# Binder designs against a Terriglobia methyltransferase DNA-binding protein

The target was the methylated-DNA-[protein]-cysteine S-methyltransferase DNA binding domain-containing protein from Terriglobia.

Target sequence: MSWLPVFRLVKRIPRGRVITYGDVARALRLPGGARSAGRAMAACPSGKGIPWYRVVGAGGRLLIREPYASLQRQLLRADGVTFLGARIDLKQHAWKITSARRKR

Starting minibinder: MKDIKKLIKKALKKAGIDEEIFDTIDYDEELNVFIGTSKKYSGLIAIHLYKKDGKNYAAITFRIDKNGDPTETIETVELEISDEELEELEKLMQ

Predicted complex (target, then binder):
């Protein structure tokens, strides 16, 4: 199975917006849910311009391992993303994917 | 900044990006990132320092915009860095 659909979806996330691993999995109907989305992001290729840091954990938590956790926080802050303590303010920054705008 | 600019050029090359893409590189203290600018491009350069197996490393992400164009380039590389590069970065960064 190719993770390419995950990378194509992630590449569409606008600056200043985020989605969760669960949202990725639901949008693409990934077997294994959010864990499958996590595996896909761990396999994210270099050199393809994928804004990997715009994918976050449930509740806006940053779940990726160092050194990328610190980079993720820096990059999201630079994109104008607001944090409520350690979590992202998802009310303000969640990217709304609707099935009416998606083509499968 | 002399060693930091050399490091950033090395990282650009590793990321497959023109190492001369920026005319200037400055540090933004509020955001704790470096900003690269030129006539055509603006770039955000996020650097995280870490140690692994007794060696110093930098993980570096570029987010580069072409001025007047909504597209963005995003690339991440990791490099071993010298003690001198580490010291210079630690003096600037939070």
């Amino acid at each position: 199975m190719s993770w390419l659909p995950v990378f194509r979806l992630v590449k569409r996330i606008p600056r200043g917006r985020v989605i969760t691993y669960g949202d990725v999995a639901r949008a693409l109907r990934l077997p294994g849910g959010a864990r499958s989305a996590g595996r896909a992001m761990a396999a994210c290729p270099s050199g393809k311009g994928i804004p990997w840091y715009r994918v976050v954990g449930a509740g806006g938590r940053l779940l990726i391992r160092e050194p990328y956790a610190s980079l993720q926080r820096q990059l999201l802050r630079a994109d104008g993303v607001t944090f409520l303590g350690a979590r992202i303010d998802l009310k303000q920054h969640a990217w709304k994917i609707t099935s009416a705008r998606r083509k499968r | 900044m002399k060693d930091i600019k050399k490091l950033i050029k090395k990282a650009l090359k590793k990321a497959g990006i023109d190492e001369e893409i920026f005319d200037t590189i400055d540090y933004d203290e509020e955001l704790n990132v470096f900003i690269g600018t030129s006539k055509k491009y603006s770039g955000l350069i996020a650097i995280h320092l870490y140690k692994k197996d007794g060696k110093n490393y930098a993980a570096i992400t570029f987010r580069i915009d072409k001025n007047g164009d909504p597209t963005e380039t995003i690339e991440t590389v990791e490099l071993e860095i010298s003690d001198e590069e580490l010291e210079e970065l630690e003096k600037l960064m939070q």

All structures and outcomes here were computed, and none was tested experimentally.

## Leu31 to Asp, Tyr50 to Phe

In the starting binder, the first template, loop residue Leu31 rested on target Ala78, and Tyr50 in strand 3 on target Pro67. What these replacements did was sharply reduce predicted binding. No reliable pose emerged. A charge at a nonpolar contact may have been costly, though the lost hydroxyl could also have mattered.

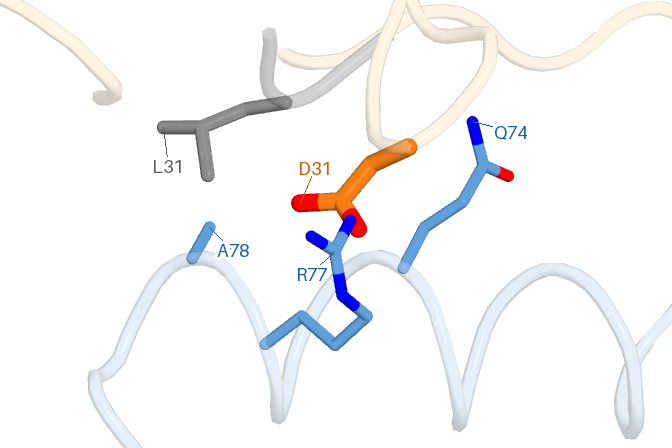
Leu31 to Asp, overlaid on the template's pose near target Gln74, Arg77 and Ala78, with the old side chain gray, the new one orange and target residues blue. The close-ups each come from a single predicted structure, whose polar contacts are dashed; the text goes by what most predictions agree on, which may be fewer bonds.

## Leu31 to Asp, Thr76 to Lys

The same Leu31 replacement accompanied one at Thr76, which hydrogen-bonded from strand 5 to target Trp52 and touched Tyr68. Applied to this binder, the pair was predicted to be highly detrimental. Its placement was uncertain, leaving both Asp31 and the long, charged Lys76 under suspicion.

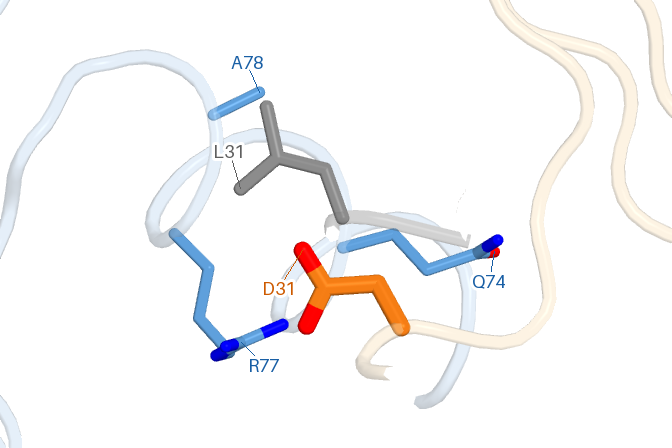
Leu31 to Asp, overlaid on the template's pose beside target Gln74, Arg77 and Ala78.

## Thr61 to Ala, Lys91 to Arg

Binder Thr61 in strand 4 met target Leu75, while Lys91 in helix 2 had no lasting contact. Relative to the template, predicted binding improved, and both replacements were carried forward. Ala61 touched target Leu71 as well as Leu75, and Arg91 stayed off the interface. A small nonpolar group probably suited the leucines better than a hydroxyl, though neither change was tried alone.

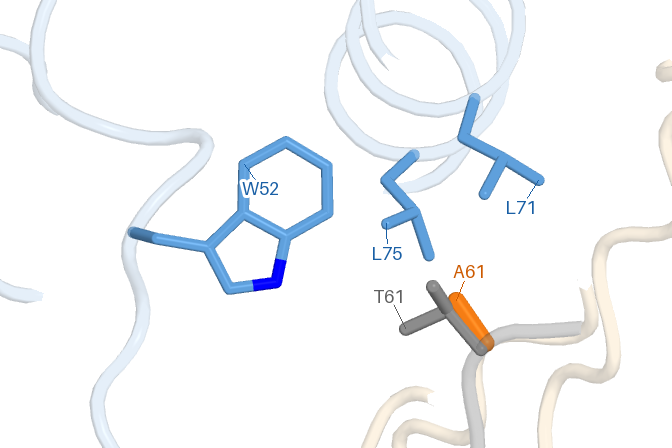
Thr61 to Ala, with target Trp52, Leu71 and Leu75.

## Glu30 to Leu, Ala59 to Leu, Glu78 to Pro

Binder Glu30 grazed target Arg77, Ala59 lay against Pro67 and Leu71, and Glu78 hydrogen-bonded to Tyr68. Upon replacement, the modelled complex formed far less readily. Leu59 added contact with target Tyr68, but Pro78 and binder Thr76 lost theirs, and Leu30 had no steady partner. Leucine may have crowded the site, or proline disrupted strand 5.

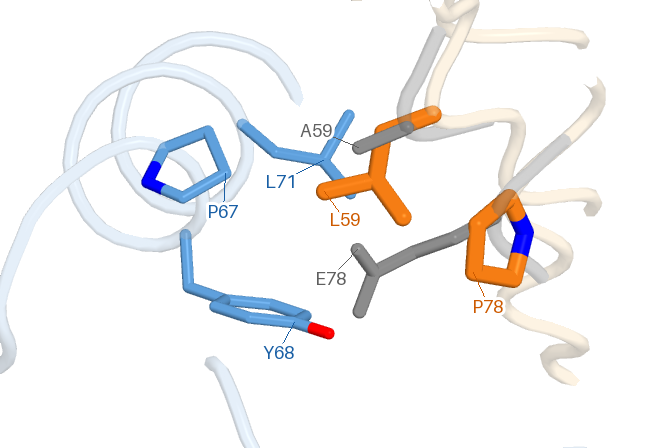
Ala59 to Leu and Glu78 to Pro, with target Pro67, Tyr68 and Leu71.

## Ile47 to Leu, Ile60 to Arg

Both binder isoleucines only brushed target Leu71, with Ile47 also near Gln74. For this design, predicted binding was much lower, with no dependable pose. Strand side chains alternate between faces, so these probably pointed into the binder's core, where arginine would be hard to accommodate.

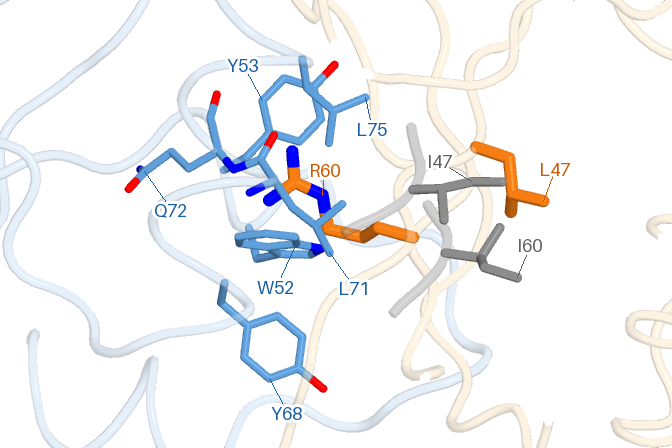
Ile47 to Leu and Ile60 to Arg, overlaid on the template's pose near target Trp52, Tyr53, Tyr68, Leu71, Gln72 and Leu75.

## Arg63 to Glu

Binder Arg63 in strand 4 formed a salt bridge with target Asp79 and lay against Arg15 despite their like charges. The prediction placed its replacement below the template. Glu63 gained salt bridges to target Arg15 and Arg54 and a hydrogen bond to Tyr53, but sat near the negative Asp79. Binder Val33 reached target Gln74, while Ala61 lost Leu75. The new bonds apparently did not repay the lost pairing and packing.

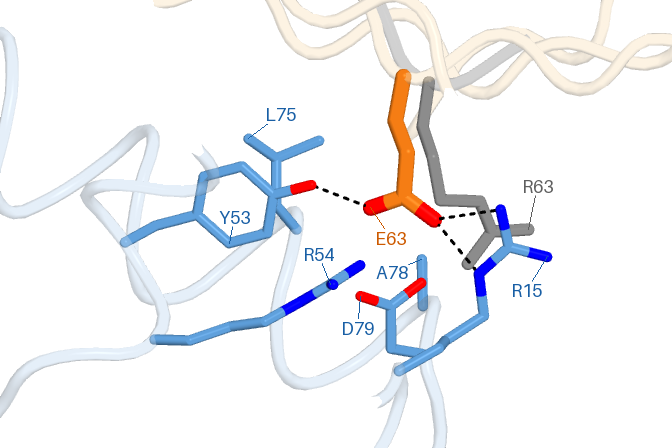
Arg63 to Glu, with target Arg15, Tyr53, Arg54, Leu75, Ala78 and Asp79.

## Ala46 to Val

Binder Ala46 in strand 3 touched target Gln74 and Leu75. What valine did was boost predicted binding, and this design became the template. Val46 kept both contacts and reached target Leu71, probably filling spare room against the helix with a side chain well suited to a strand.

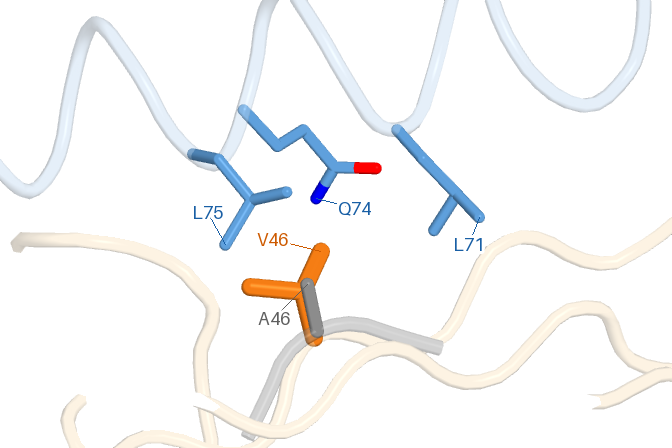
Ala46 to Val, with target Leu71, Gln74 and Leu75.

## Leu31 to Asp, Tyr50 to Phe, with Val46 present

In this template, Leu31 only skimmed target Arg77, and Tyr50 still met Pro67. The pair was again predicted to be highly detrimental, with no trustworthy pose. Better packing at binder position 46 evidently could not compensate.

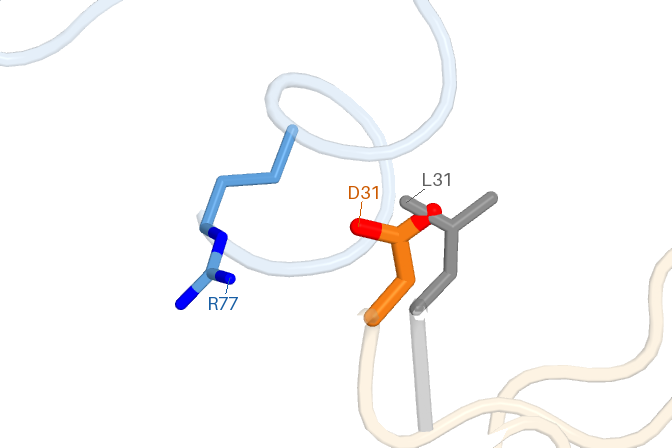
Leu31 to Asp, with target Arg77.

## Tyr50 to Phe, Arg63 to Thr, Glu75 to Ser

Binder Tyr50 touched target Pro67, Arg63 paired with Asp79, and Glu75 in strand 5 hydrogen-bonded to the Gly47 backbone. Relative to the template, predicted binding deteriorated severely, and the pose was unresolved. Threonine and serine may have been too short to maintain those polar links.

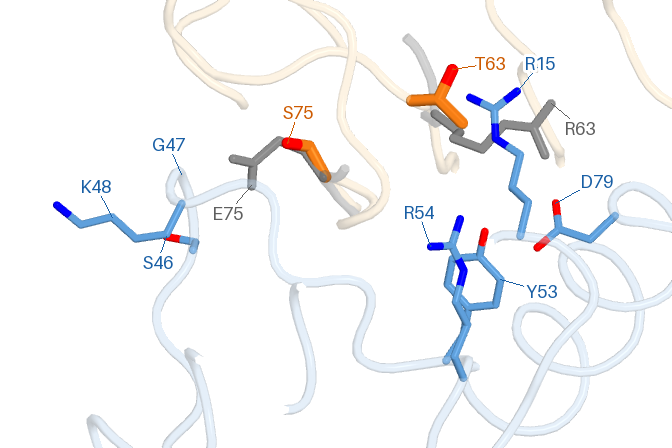
Arg63 to Thr and Glu75 to Ser, overlaid on the template's pose near target Arg15, Ser46, Gly47, Lys48, Tyr53, Arg54 and Asp79.

## Arg63 to Lys, Thr76 to His

Binder Arg63 met target Arg15 and Asp79, and Thr76 rested on Tyr68. Upon replacement, the modelled complex formed much less readily. Lys63 kept the salt bridge but stopped packing against target Arg15, whose charge remained close, while His76 touched Trp52 and Tyr68. These modest differences did not explain so large a drop.

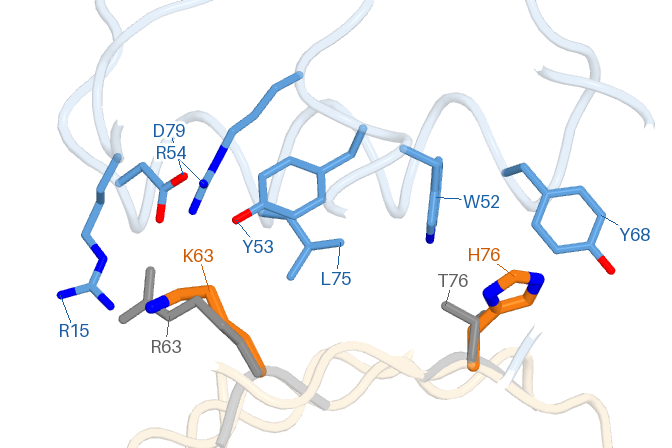
Arg63 to Lys and Thr76 to His, with target Arg15, Trp52, Tyr53, Arg54, Tyr68, Leu75 and Asp79.

## Arg63 to Thr, Glu75 to Ser

This design replaced the binder's links to target Asp79 and Gly47 while retaining Tyr50. For this pair, predicted binding was far lower, without a credible pose. Phe50 had therefore not been necessary for the earlier collapse.

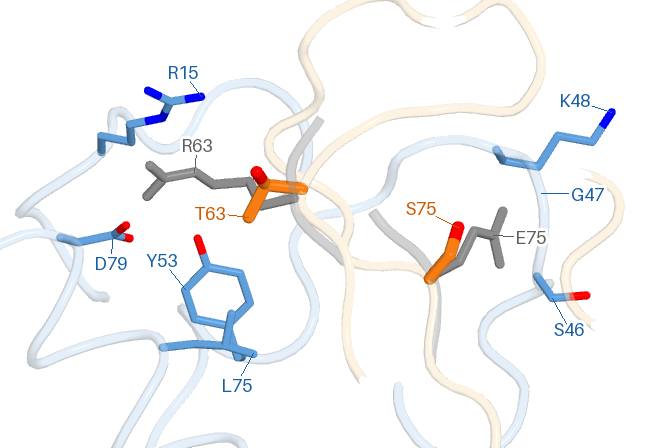
Arg63 to Thr and Glu75 to Ser, overlaid on the template's pose near target Arg15, Ser46, Gly47, Lys48, Tyr53, Leu75 and Asp79.

## Ser42 to Arg, Leu44 to Val, Thr71 to Glu

Binder Leu44 in strand 3 leaned on target Ala78, while Ser42 and Thr71 had no persistent contacts. The prediction placed this design above the template, and all three replacements were kept. Val44 still met target Ala78, and Arg42 and Glu71 remained unengaged. Binder Leu31 gained packing on target Arg77 and a backbone hydrogen bond to Gln74. The shorter valine may have let that loop settle closer, but its effect was not isolated.

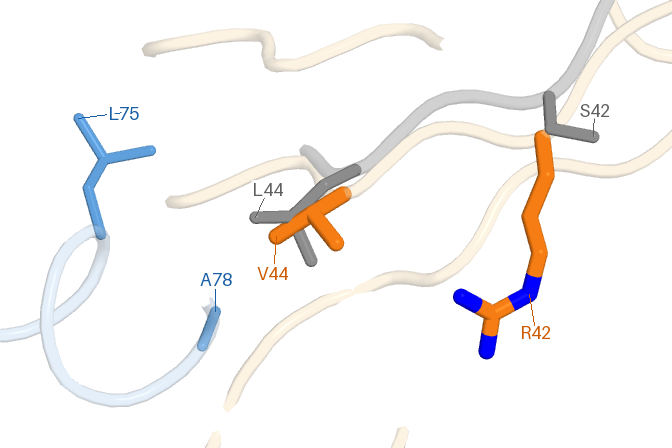
Leu44 to Val and Ser42 to Arg, with target Leu75 and Ala78.

## Val46 to Phe, His48 to Lys, Asp65 to Ile

Binder Val46 touched target Leu71, Gln74 and Leu75, His48 touched Pro67, Ser70 and Leu71, and Asp65 paired with Arg15. What these replacements did was greatly reduce predicted binding. Phe46 traded target Leu71 for Ala78, Lys48 left Pro67 and hydrogen-bonded to Gln74, and Ile65 lost the salt bridge. Strand 5 gained contacts, but binder Leu31 and Val44 lost theirs, suggesting that the added bulk lifted that edge.

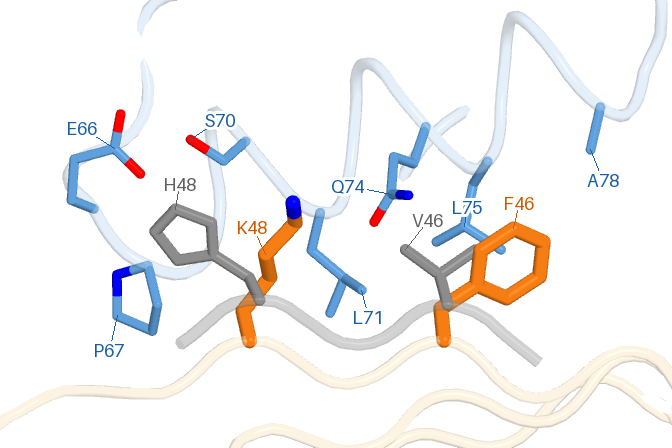
His48 to Lys and Val46 to Phe, with target Glu66, Pro67, Ser70, Leu71, Gln74, Leu75 and Ala78.

## Leu31 to Ile, Val44 to Pro, His48 to Tyr

Binder Leu31 made backbone hydrogen bonds with target Gln74 and Arg77, Val44 met Ala78, and His48 lay on Pro67, Ser70 and Leu71. Applied together, the replacements were predicted to be very harmful. Ile31 made only glancing contact, Pro44 kept target Ala78, and Tyr48 extended to Glu66. The binder shifted, and its Asp65 and Glu72 lost their bridges to target Arg15. Proline in a strand or the larger ring could have forced the move.

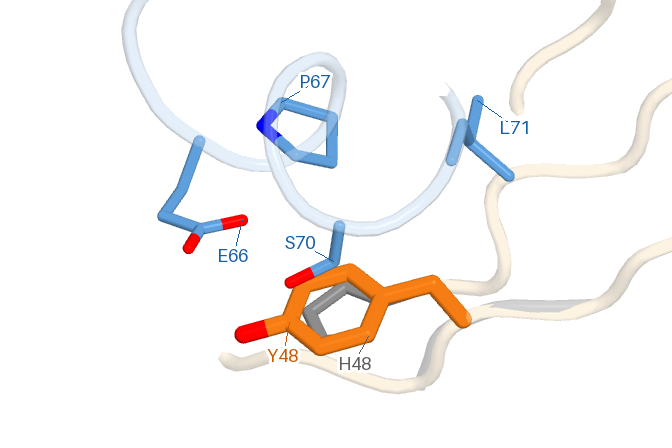
His48 to Tyr, with target Glu66, Pro67, Ser70 and Leu71.

## Ala59 to Arg, Asp65 to Glu, Glu75 to Trp

Binder Ala59 met target Pro67 and Leu71, Asp65 paired with Arg15, and Glu75 bonded to Gly47. Against the template, predicted binding deteriorated steeply. Glu65 kept its bridge, while Trp75 touched target Gly47 without the side-chain hydrogen bond. Arg59 bonded to target Tyr68, but binder Thr76 and Glu78 lost that residue, and Ala61 lost Leu75. As with Leu59, a larger side chain may have displaced its neighbors.

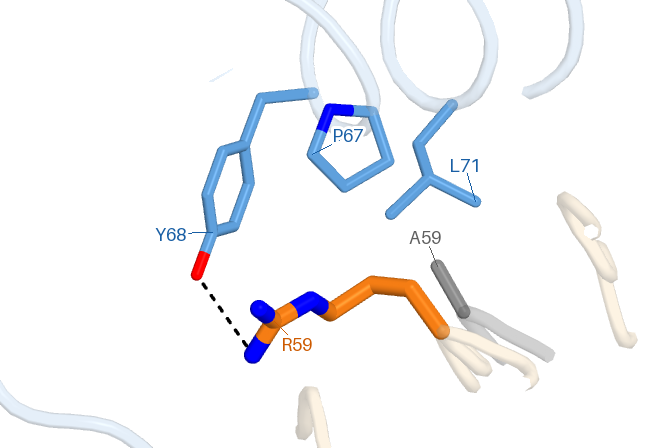
Ala59 to Arg, with target Pro67, Tyr68 and Leu71.

## Asn32 to Lys, Arg63 to Thr, Glu75 to Ser

Binder Asn32 grazed target Gln74, Arg63 held Asp79 and the Ala78 backbone, and Glu75 bonded to Gly47. Upon replacement, the modelled complex formed less readily. Lys32 remained marginal, Thr63 touched target Tyr53, and Ser75 only brushed Ser46 and Gly47. Binder Ile74 gained contacts, while Leu31 and Val44 lost packing. The missing polar links probably mattered again, though with Lys32 and the newer template a pose survived.

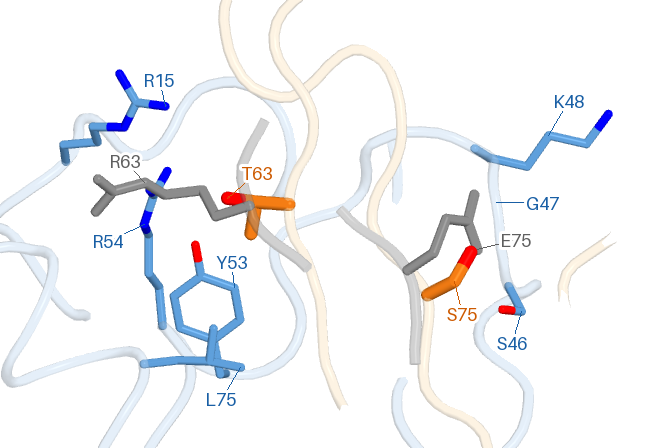
Arg63 to Thr and Glu75 to Ser, with target Arg15, Ser46, Gly47, Lys48, Tyr53, Arg54 and Leu75.

## Ile74 to Val

Binder Ile74 in strand 5 covered target Gly49, Pro51 and Tyr53. For valine, predicted binding was about steady, and the template was retained. Val74 lost target Gly49, but binder Glu75 gained hydrogen bonds to the Lys48 and Gly49 backbones, possibly offsetting the loss.

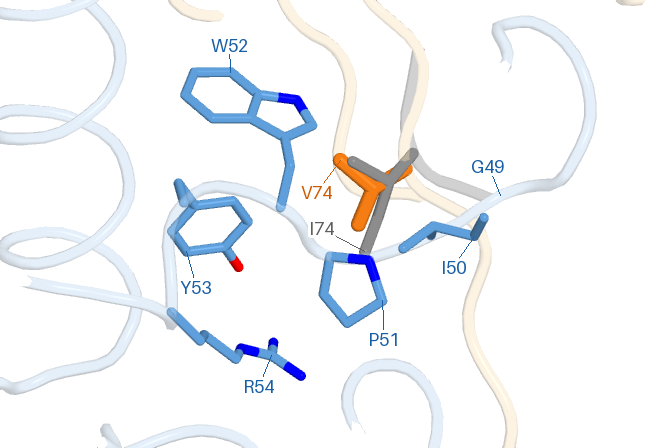
Ile74 to Val, with target Gly49, Ile50, Pro51, Trp52, Tyr53 and Arg54.

## The overall best design

The best design carried Ser42 to Arg, Leu44 to Val, Ala46 to Val, Thr61 to Ala, Thr71 to Glu and Lys91 to Arg. It was predicted to bind far better than the start, with a confidently modelled interface.

Final sequence: MKDIKKLIKKALKKAGIDEEIFDTIDYDEELNVFIGTSKKYRGVIVIHLYKKDGKNYAAIAFRIDKNGDPEETIETVELEISDEELEELERLMQ

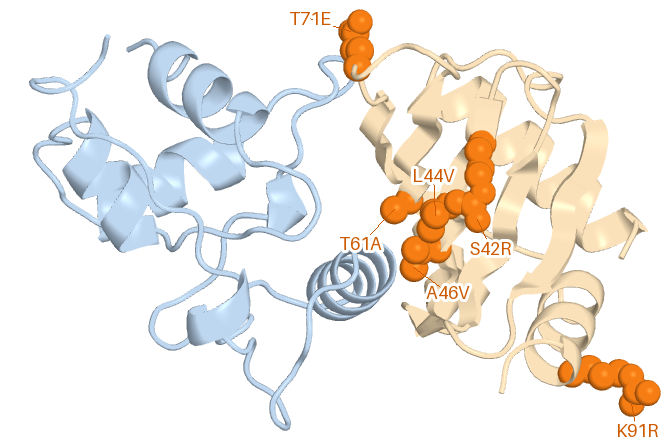
The final complex, with the target pale blue, the binder pale orange and side chains differing from the start as orange spheres.

## What the target wanted

The predictions favored compact nonpolar side chains against the target helix bearing Pro67, Leu71, Leu75 and Ala78: valine at binder positions 44 and 46, and alanine at 59 and 61. Only Val46 was shown to help on its own. Binder Leu31, His48 and Tyr50 flanked this patch, and either isoleucine or valine at 74 served against target Pro51 and Tyr53.

Around that patch, the predictions favored keeping binder Arg63 for target Asp79, Asp65 and Glu72 for Arg15 (Glu72 also for Arg54), Glu75 for the Gly47 backbone, and Thr76 and Glu78 for Tyr68.

They disfavored glutamate at binder position 63 and, on evidence from combined replacements only, Asp31, bulk at 46 or 59, proline in the strands, charge at 60, and shortening 63 and 75 together. Added contacts tended to be a poor trade when they came at the expense of existing ones.